Researcher: The target is a fibronectin type III domain-containing protein from Sphingobacterium: MRLSDTNQSGQARLNFVKQPRVRVYEYCYRRVGTPEEPWSDRITTTSSRNNIIAPLEPGHYYEVRVRAVNSKGAGDWSNTARLLVR

The starting nanobody, numbered sequentially along its chain, is: EVQLVESGGGLVRAGGSLRLSCAASLRTLTLSRFLFGWFRQDPGKEREFVAAIFWSSGYSSYPDSVKGRFTISKDNARNAVYLQMNNLKPEDTAVYYCAVRSGYGLDPRFFKYWGQGTQVTVSS

Modelled complex:
Amino acid sequence: MRLSDTNQSGQARLNFVKQPRVRVYEYCYRRVGTPEEPWSDRITTTSSRNNIIAPLEPGHYYEVRVRAVNSKGAGDWSNTARLLVR
Amino acid sequence: EVQLVESGGGLVRAGGSLRLSCAASLRTLTLSRFLFGWFRQDPGKEREFVAAIFWSSGYSSYPDSVKGRFTISKDNARNAVYLQMNNLKPEDTAVYYCAVRSGYGLDPRFFKYWGQGTQVTVSS
């Protein structure tokens, strides 16, 4: 899983590797801070590539986590990936 | 705990300008963690994102359909948010809503406080 810059300020791009036979994923993000910020609303996607997260405040670190979703429910959250948003 | 009142709507000729205002009334909350948005809605359709501003940083965002024509701004002293709309087109005709949420994201379902709306009509 990778969180990277785009060509536009205040955005991040999420890419991750699909699991076999899983088509639906959820991700959420938050600003990194102390005390710990709550996570964003969950975002549902069928794409593992080029998931755009916007708007984000430039000059702050953000982190993202992803999970697979199937007919029996959601799996465990991934480790986080982190980016300084420009 | 937050009340929002929009004003400044009306009828305008294509190519014209309007400035919408949104006055926020609050008692116990600071605006520092708030994201303000302008949304618009045609009858029978879902609300469309038009502009957003993070209160603390002043960072603003727009969809491509209005970028370069619309500008969101804020006035800390008045607890107000504005939408300057220039070069208006007939497709900009809608009810415009001011809304606010804490946190992140532009999904209107997660904006907790909404104004009652102001009509903008752009004639050709």

Modeller: All structures and binding outcomes here are predictions, with no measurements behind them.

Researcher: The first step changes the binder's Tyr59 to Ser, Asp107 to Gln and Pro108 to Ala. Only Tyr59, in CDR2, has steady contacts, lying against target Gly10 and Pro58 and hydrogen-bonding to the Ser9 backbone. Do these mutations disrupt association?

Modeller: Yes, predicted association is severely disrupted, so the starting design stays as the reference. No reliable pose emerges. Losing the tyrosine's contacts may matter, but so may removing a proline that restrains CDR3.

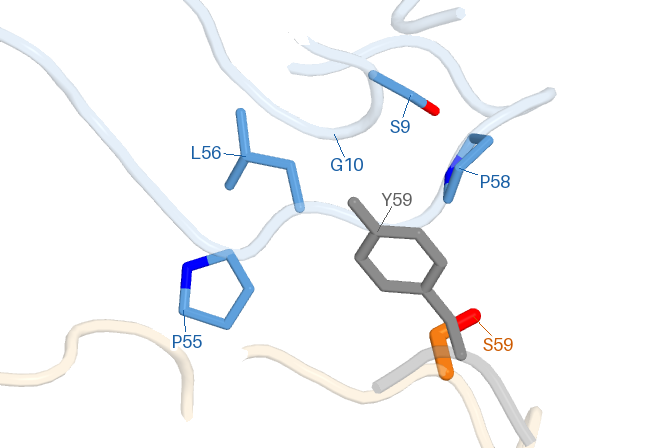
Binder Tyr59 to Ser, with the old side chain gray, the new one orange, and target residues including Ser9, Gly10 and Pro58 blue. These views use one predicted model apiece and draw its polar contacts as dashes; the discussion ignores those that don't recur across predictions.

Researcher: In CDR3, Tyr104 rests against target Tyr29, Arg30, Arg31, Ser40 and Tyr62, and hydrogen-bonds to the Arg31 backbone. If I introduce Tyr104 to Ser with Asp107 to Gln, does binding go down?

Modeller: Yes, predicted binding drops, and the reference stands. The binder's placement is uncertain, though serine plausibly cannot cover the surface that the ring did.

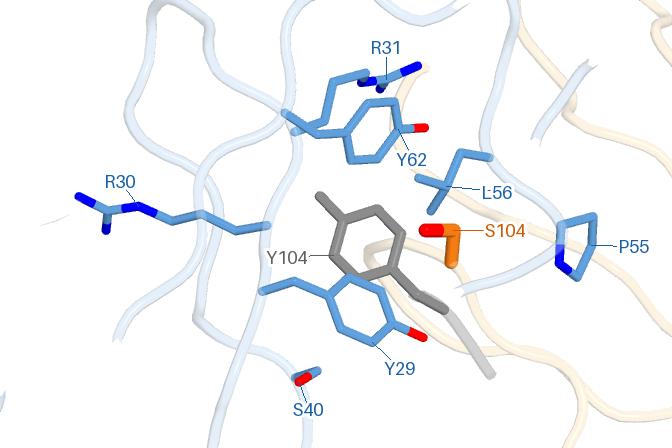
Binder Tyr104 to Ser, with target Tyr29, Arg30, Arg31, Ser40 and Tyr62.

Researcher: Next, Tyr104 to Ser and Asp107 to Gln come with Phe110 to Gly, removing a ring that leans on target Asp41. Would skipping this mean missing a better binder?

Modeller: Yes, keep it; it is predicted to bind better and becomes the reference. The pose shifts: Ser104 touches target Tyr29, Gln107 meets target Asp41, and the Gly110 backbone hydrogen-bonds to that aspartate. Binder Arg33 and Ser57 gain hydrogen bonds, while Arg101 loses its salt bridge to target Asp41. Only Gly110 separates this from the previous variant, so it makes the difference in this background, perhaps by letting the backbone approach the carboxylate.

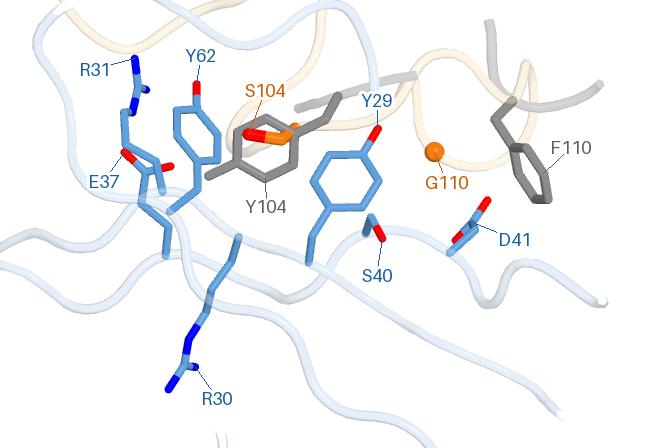
Binder Tyr104 to Ser and Phe110 to Gly, with target Tyr29, Arg31 and Asp41.

Researcher: Binder Arg101 now only grazes target Trp39 and Ser40, and Ser102 hardly reaches target Pro38. Do Arg101 to Lys and Ser102 to Tyr disrupt association?

Modeller: No, modelled association is promoted, and both carry forward. Lys101 has no steady contact, whereas Tyr102 lies against target Glu37 and Pro38. Aromatic rings pack well on proline, making tyrosine the likelier contributor, although neither mutation is tested alone.

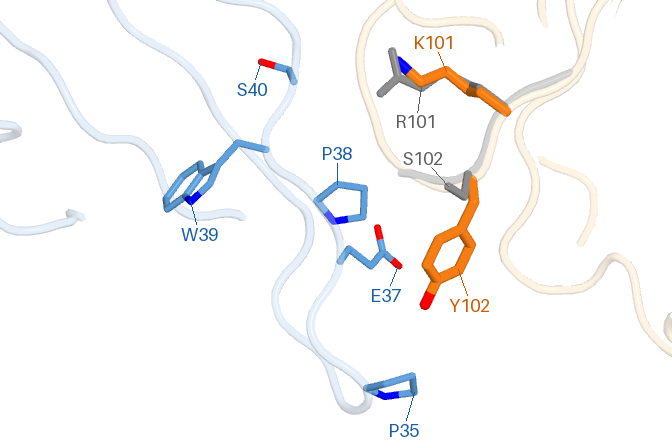
Binder Ser102 to Tyr and Arg101 to Lys, with target Glu37, Pro38, Trp39 and Ser40.

Researcher: Binder Gln107 touches target Asp41 and hydrogen-bonds to the Arg42 backbone, while Gly110 has its backbone bond to Asp41. With Gln107 to Lys and Gly110 to His, does binding go down?

Modeller: Yes, it drops sharply in the prediction, so neither is kept. Both new residues touch target Asp41, and His110 hydrogen-bonds to it, but the earlier backbone bonds go, as does binder Arg109's packing there. Larger side chains may crowd this spot, even when their chemistry suits an acid.

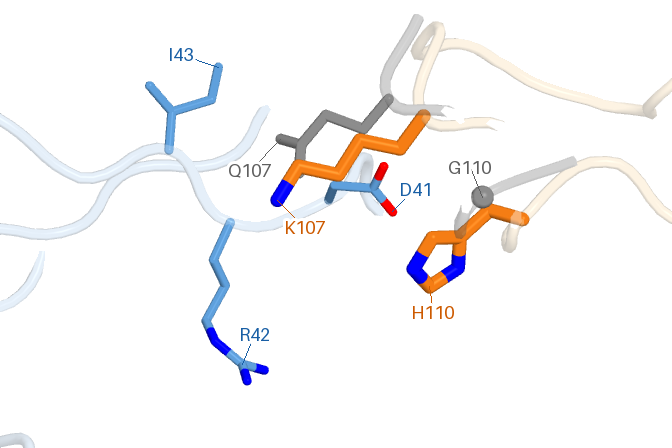
Binder Gln107 to Lys and Gly110 to His, with target Asp41, Arg42 and Ile43.

Researcher: Now take Arg33 to Tyr, Phe54 to Tyr and Tyr102 to Phe. In CDR1, Arg33 forms a salt bridge with target Glu37 and bonds to the Pro35 backbone, close to the like-charged Arg31. In CDR2, Phe54 covers target Pro55, Leu56 and Glu57, while Tyr102 covers target Glu37 and Pro38. Would dropping this set mean missing a better binder?

Modeller: No, drop it; predicted binding declines steeply, with no dependable pose. Losing the salt bridge is a plausible cause, but the three effects cannot be separated.

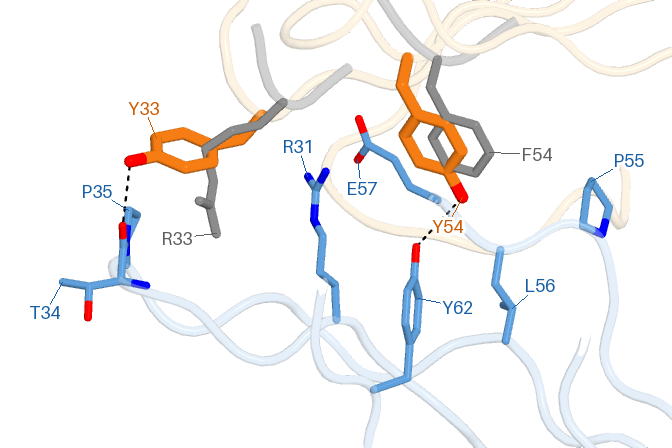
Binder Arg33 to Tyr and Phe54 to Tyr, with target Arg31, Pro35, Pro55 and Glu57.

Researcher: Does Phe54 to Tyr disrupt association when paired with Gly105 to Ala? That glycine only brushes target Tyr29 and Ser40.

Modeller: Yes, computed association is badly disrupted, and the reference is unchanged. The pose is too uncertain for contacts to explain it. Glycine may allow a CDR3 turn that alanine resists, though the added hydroxyl at 54 could also contribute.

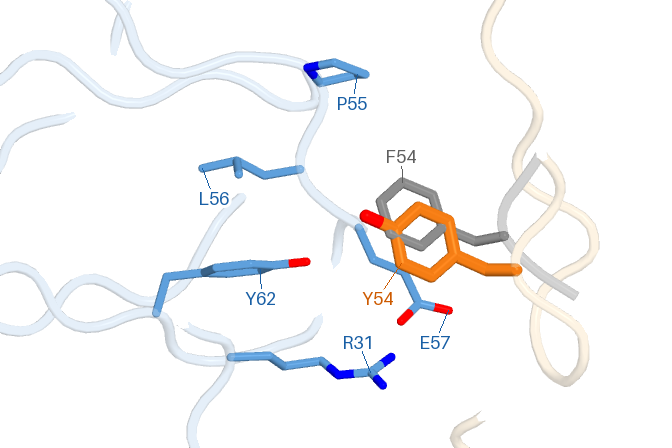
Binder Phe54 to Tyr, with target Pro55, Leu56, Glu57 and Tyr62.

Researcher: Binder Trp55 has no steady contact, and Tyr59 still meets target Ser9, Gly10 and Pro58. If I introduce Trp55 to Phe and Tyr59 to Ser, does binding go down?

Modeller: No, predicted binding goes up, making this the reference. Phe55 has no steady contact either, but Ser59 hydrogen-bonds to the target's Leu56 backbone, and binder Ala52 reaches target Pro55. Binder Arg33 gains a salt bridge to target Glu57, although it and Ser56 each lose a hydrogen bond. Smaller residues may let CDR2 settle closer. Ser59 was also in the first step's unfavorable set, so its value seems to depend on context.

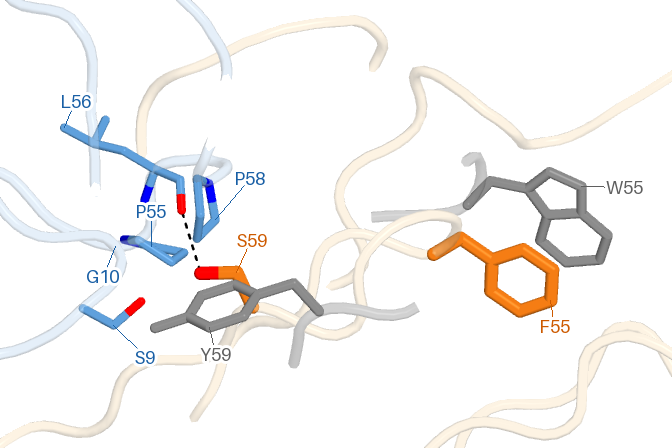
Binder Tyr59 to Ser and Trp55 to Phe, with target Gly10, Pro55, Leu56 and Pro58.

Researcher: Binder Phe54 still covers target Pro55 through Glu57, and Gly110 bonds to target Asp41. Would leaving out Phe54 to Tyr with Gly110 to Ser mean missing a better binder?

Modeller: No, it is predicted to bind about the same, so the reference stays. Tyr54 keeps the ring's contacts, Ser110 only skims target Asp41, and binder Tyr102 slips off target Pro38. The hydroxyl at 54 looks tolerable here, which casts more suspicion on Ala105 in the earlier pair.

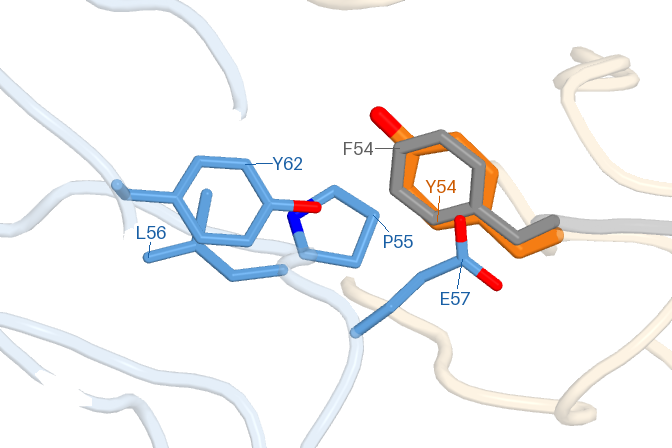
Binder Phe54 to Tyr, with target Pro55, Leu56, Glu57 and Tyr62.

Researcher: Binder Ser59 bonds to the target's Leu56 backbone, and Tyr102 lies on target Glu37 and Pro38. Do Ser59 to Asn and Tyr102 to Ile disrupt association?

Modeller: Yes, predicted association is greatly weakened, and neither is kept. Asn59 retains the bond, but Ile102 scarcely reaches its partners. Binder Arg33 loses its bridge to target Glu57, and Ala52 leaves target Pro55. A branched side chain may substitute poorly for a flat ring, or asparagine may push CDR2 outward.

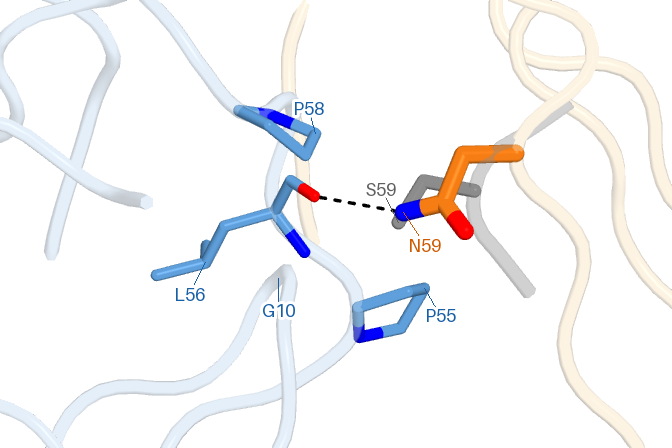
Binder Ser59 to Asn, with target Gly10, Pro55, Leu56 and Pro58.

Researcher: Beside that same Tyr102, binder Gly103 lightly touches target Glu37. If I introduce Tyr102 to His and Gly103 to Val, does binding go down?

Modeller: Yes, modelled binding drops heavily, and the reference holds. There is no trustworthy pose to inspect. Valine restricts the backbone much more than glycine and could distort the loop, but its effect is not isolated.

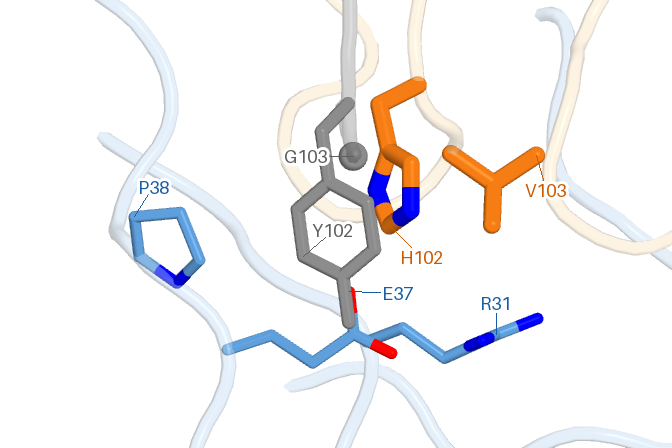
Binder Tyr102 to His and Gly103 to Val, with target Arg31, Glu37 and Pro38.

Researcher: Next come Leu35 to Phe, Gly105 to Ala and Arg109 to Pro. Leu35 grazes target Pro55, the Gly105 backbone now hydrogen-bonds to target Tyr29, and Arg109 forms a salt bridge with target Asp41, near Arg42. Would skipping these cost me a better binder?

Modeller: No, drop them; expected binding is far weaker, and the pose is unresolved. Proline removes a charge and constrains the backbone, while the other two add bulk, so any of them could be responsible.

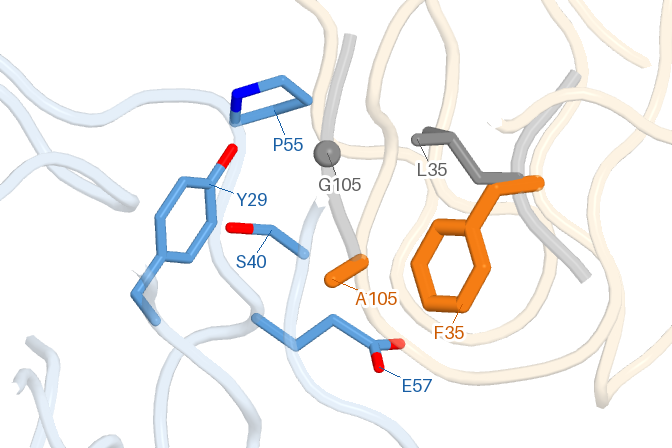
Binder Gly105 to Ala and Leu35 to Phe, laid onto the earlier design's pose, with target Tyr29, Ser40, Pro55 and Glu57.

Researcher: Binder Ser61 sits against target Ala54 and Pro55, and Gly105 has that bond to target Tyr29. Do Ser61 to Glu and Gly105 to Tyr disrupt association?

Modeller: Yes, predicted association is strongly disrupted, so both are discarded. Again a variant replacing Gly105 has no convincing pose, suggesting little room there. Placing a charge against nonpolar alanine and proline could also be costly.

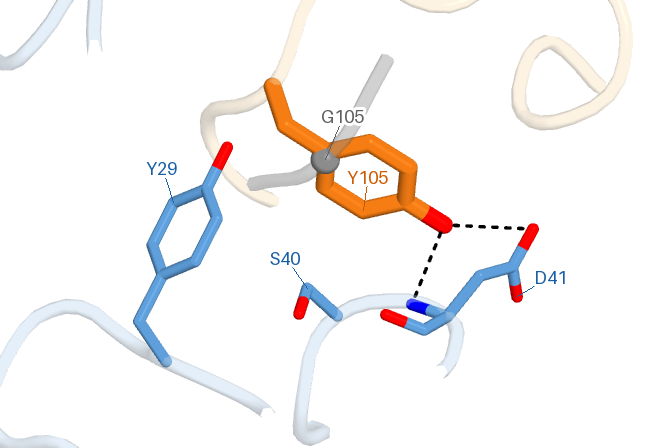
Binder Gly105 to Tyr, with target Tyr29, Ser40 and Asp41.

Researcher: Binder Ser59 and Gly110 hydrogen-bond to target Leu56 and Asp41, respectively. With Ser59 to Ala and Gly110 to Asn, does binding go down?

Modeller: Yes, computed binding falls a long way, and the reference stays. Both new residues make only glancing contact. Binder Ser57 also lets go of target Glu57, and Tyr102 of target Glu37. Alanine lacks the bonding hydroxyl and asparagine may fit poorly, together perhaps loosening both loops.

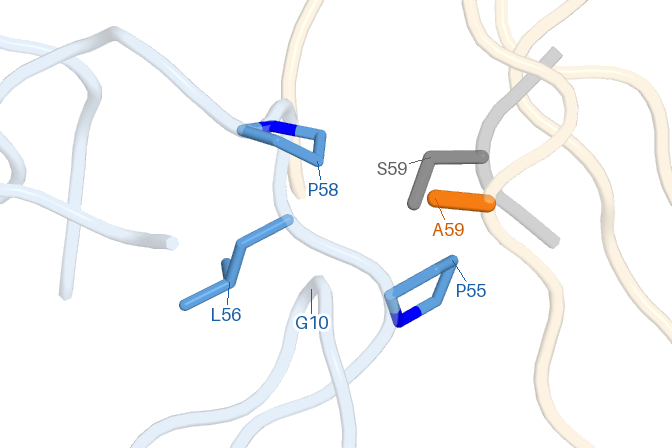
Binder Ser59 to Ala, with target Pro55, Leu56 and Pro58.

Researcher: Phe54 to His and Tyr102 to His replace the binder's rings on target Pro55 through Glu57 and on Glu37 and Pro38. Would omitting this pair mean missing a better binder?

Modeller: No, predicted binding is about the same, and the reference is retained. His54 keeps the packing and adds a hydrogen bond to the target's Pro55 backbone. His102 holds only target Glu37, and binder Ser57 loses target Glu57, so gains and losses may cancel. Tolerance of His102 here points toward Val103 as the earlier problem.

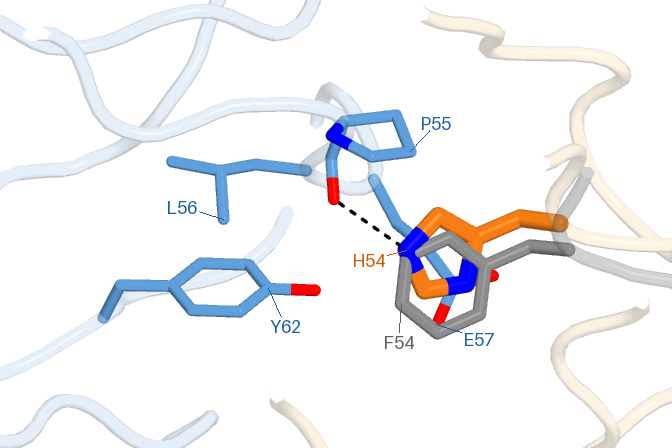
Binder Phe54 to His, with target Pro55, Leu56 and Glu57.

Researcher: Binder Arg33 lies against target Arg31 and bridges to Glu37 and Glu57, while Gly110 bonds to target Asp41. Do Arg33 to Asn and Gly110 to Asp disrupt association?

Modeller: Yes, modelled association is much weaker, and neither is kept. Asn33 makes only faint contact, without salt bridges. Asp110 bonds to the target's Asp41 backbone but brings two negative charges together. Lost attraction and added repulsion could both contribute.

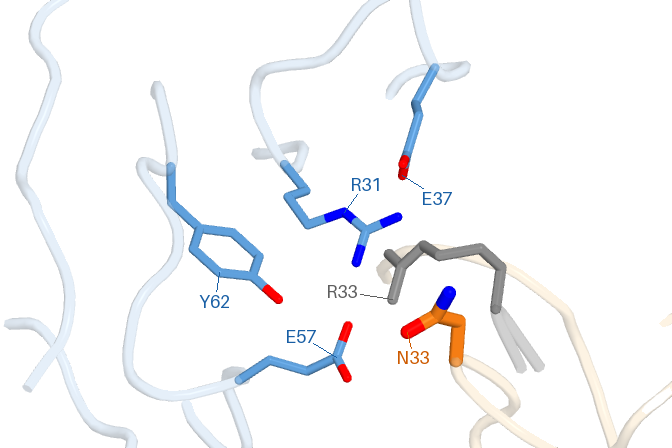
Binder Arg33 to Asn, with target Arg31, Glu37 and Glu57.

Researcher: Which design comes out best?

Modeller: The reference from step eight, predicted to bind far better than the start, with a confidently modelled interface. It carries Trp55 to Phe, Tyr59 to Ser, Arg101 to Lys, Ser102 to Tyr, Tyr104 to Ser, Asp107 to Gln and Phe110 to Gly: EVQLVESGGGLVRAGGSLRLSCAASLRTLTLSRFLFGWFRQDPGKEREFVAAIFFSSGSSSYPDSVKGRFTISKDNARNAVYLQMNNLKPEDTAVYYCAVKYGSGLQPRGFKYWGQGTQVTVSS

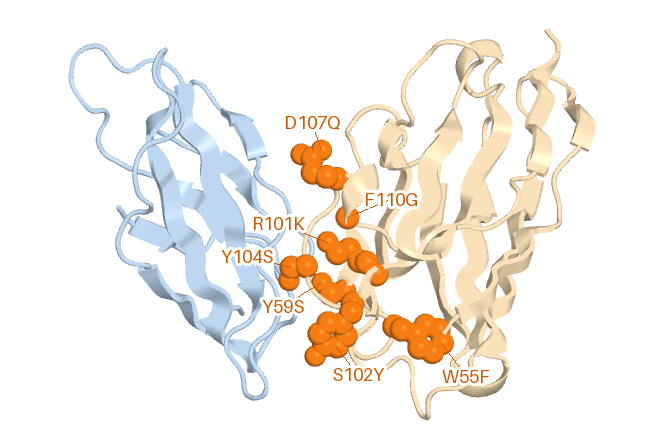
The final complex, with the target pale blue, the binder pale orange and side chains that differ from the start as orange spheres.

Researcher: What does this target want from a binder?

Modeller: The predictions favor arginine at binder position 33, pairing with target Glu37 and Glu57, and flat rings at 54 and 102, against the target's Pro55 and Glu37 loops. Histidines are tolerated there together. In this pose they favor serine at 59, bonding to the target's Leu56 backbone, with binder Ala52, Ser61 and Leu106 gathered around target Pro55.

In CDR3, they favor small Ser104 and Gly105 beside target Tyr29, and Gln107 and Arg109 around target Asp41, with glycine or possibly serine at 110. They argue against replacing Gly103 or Gly105, removing the charge at 33, or putting bulk or an acid at 110. Because the mutations come in groups, most of these single-position preferences remain inferences.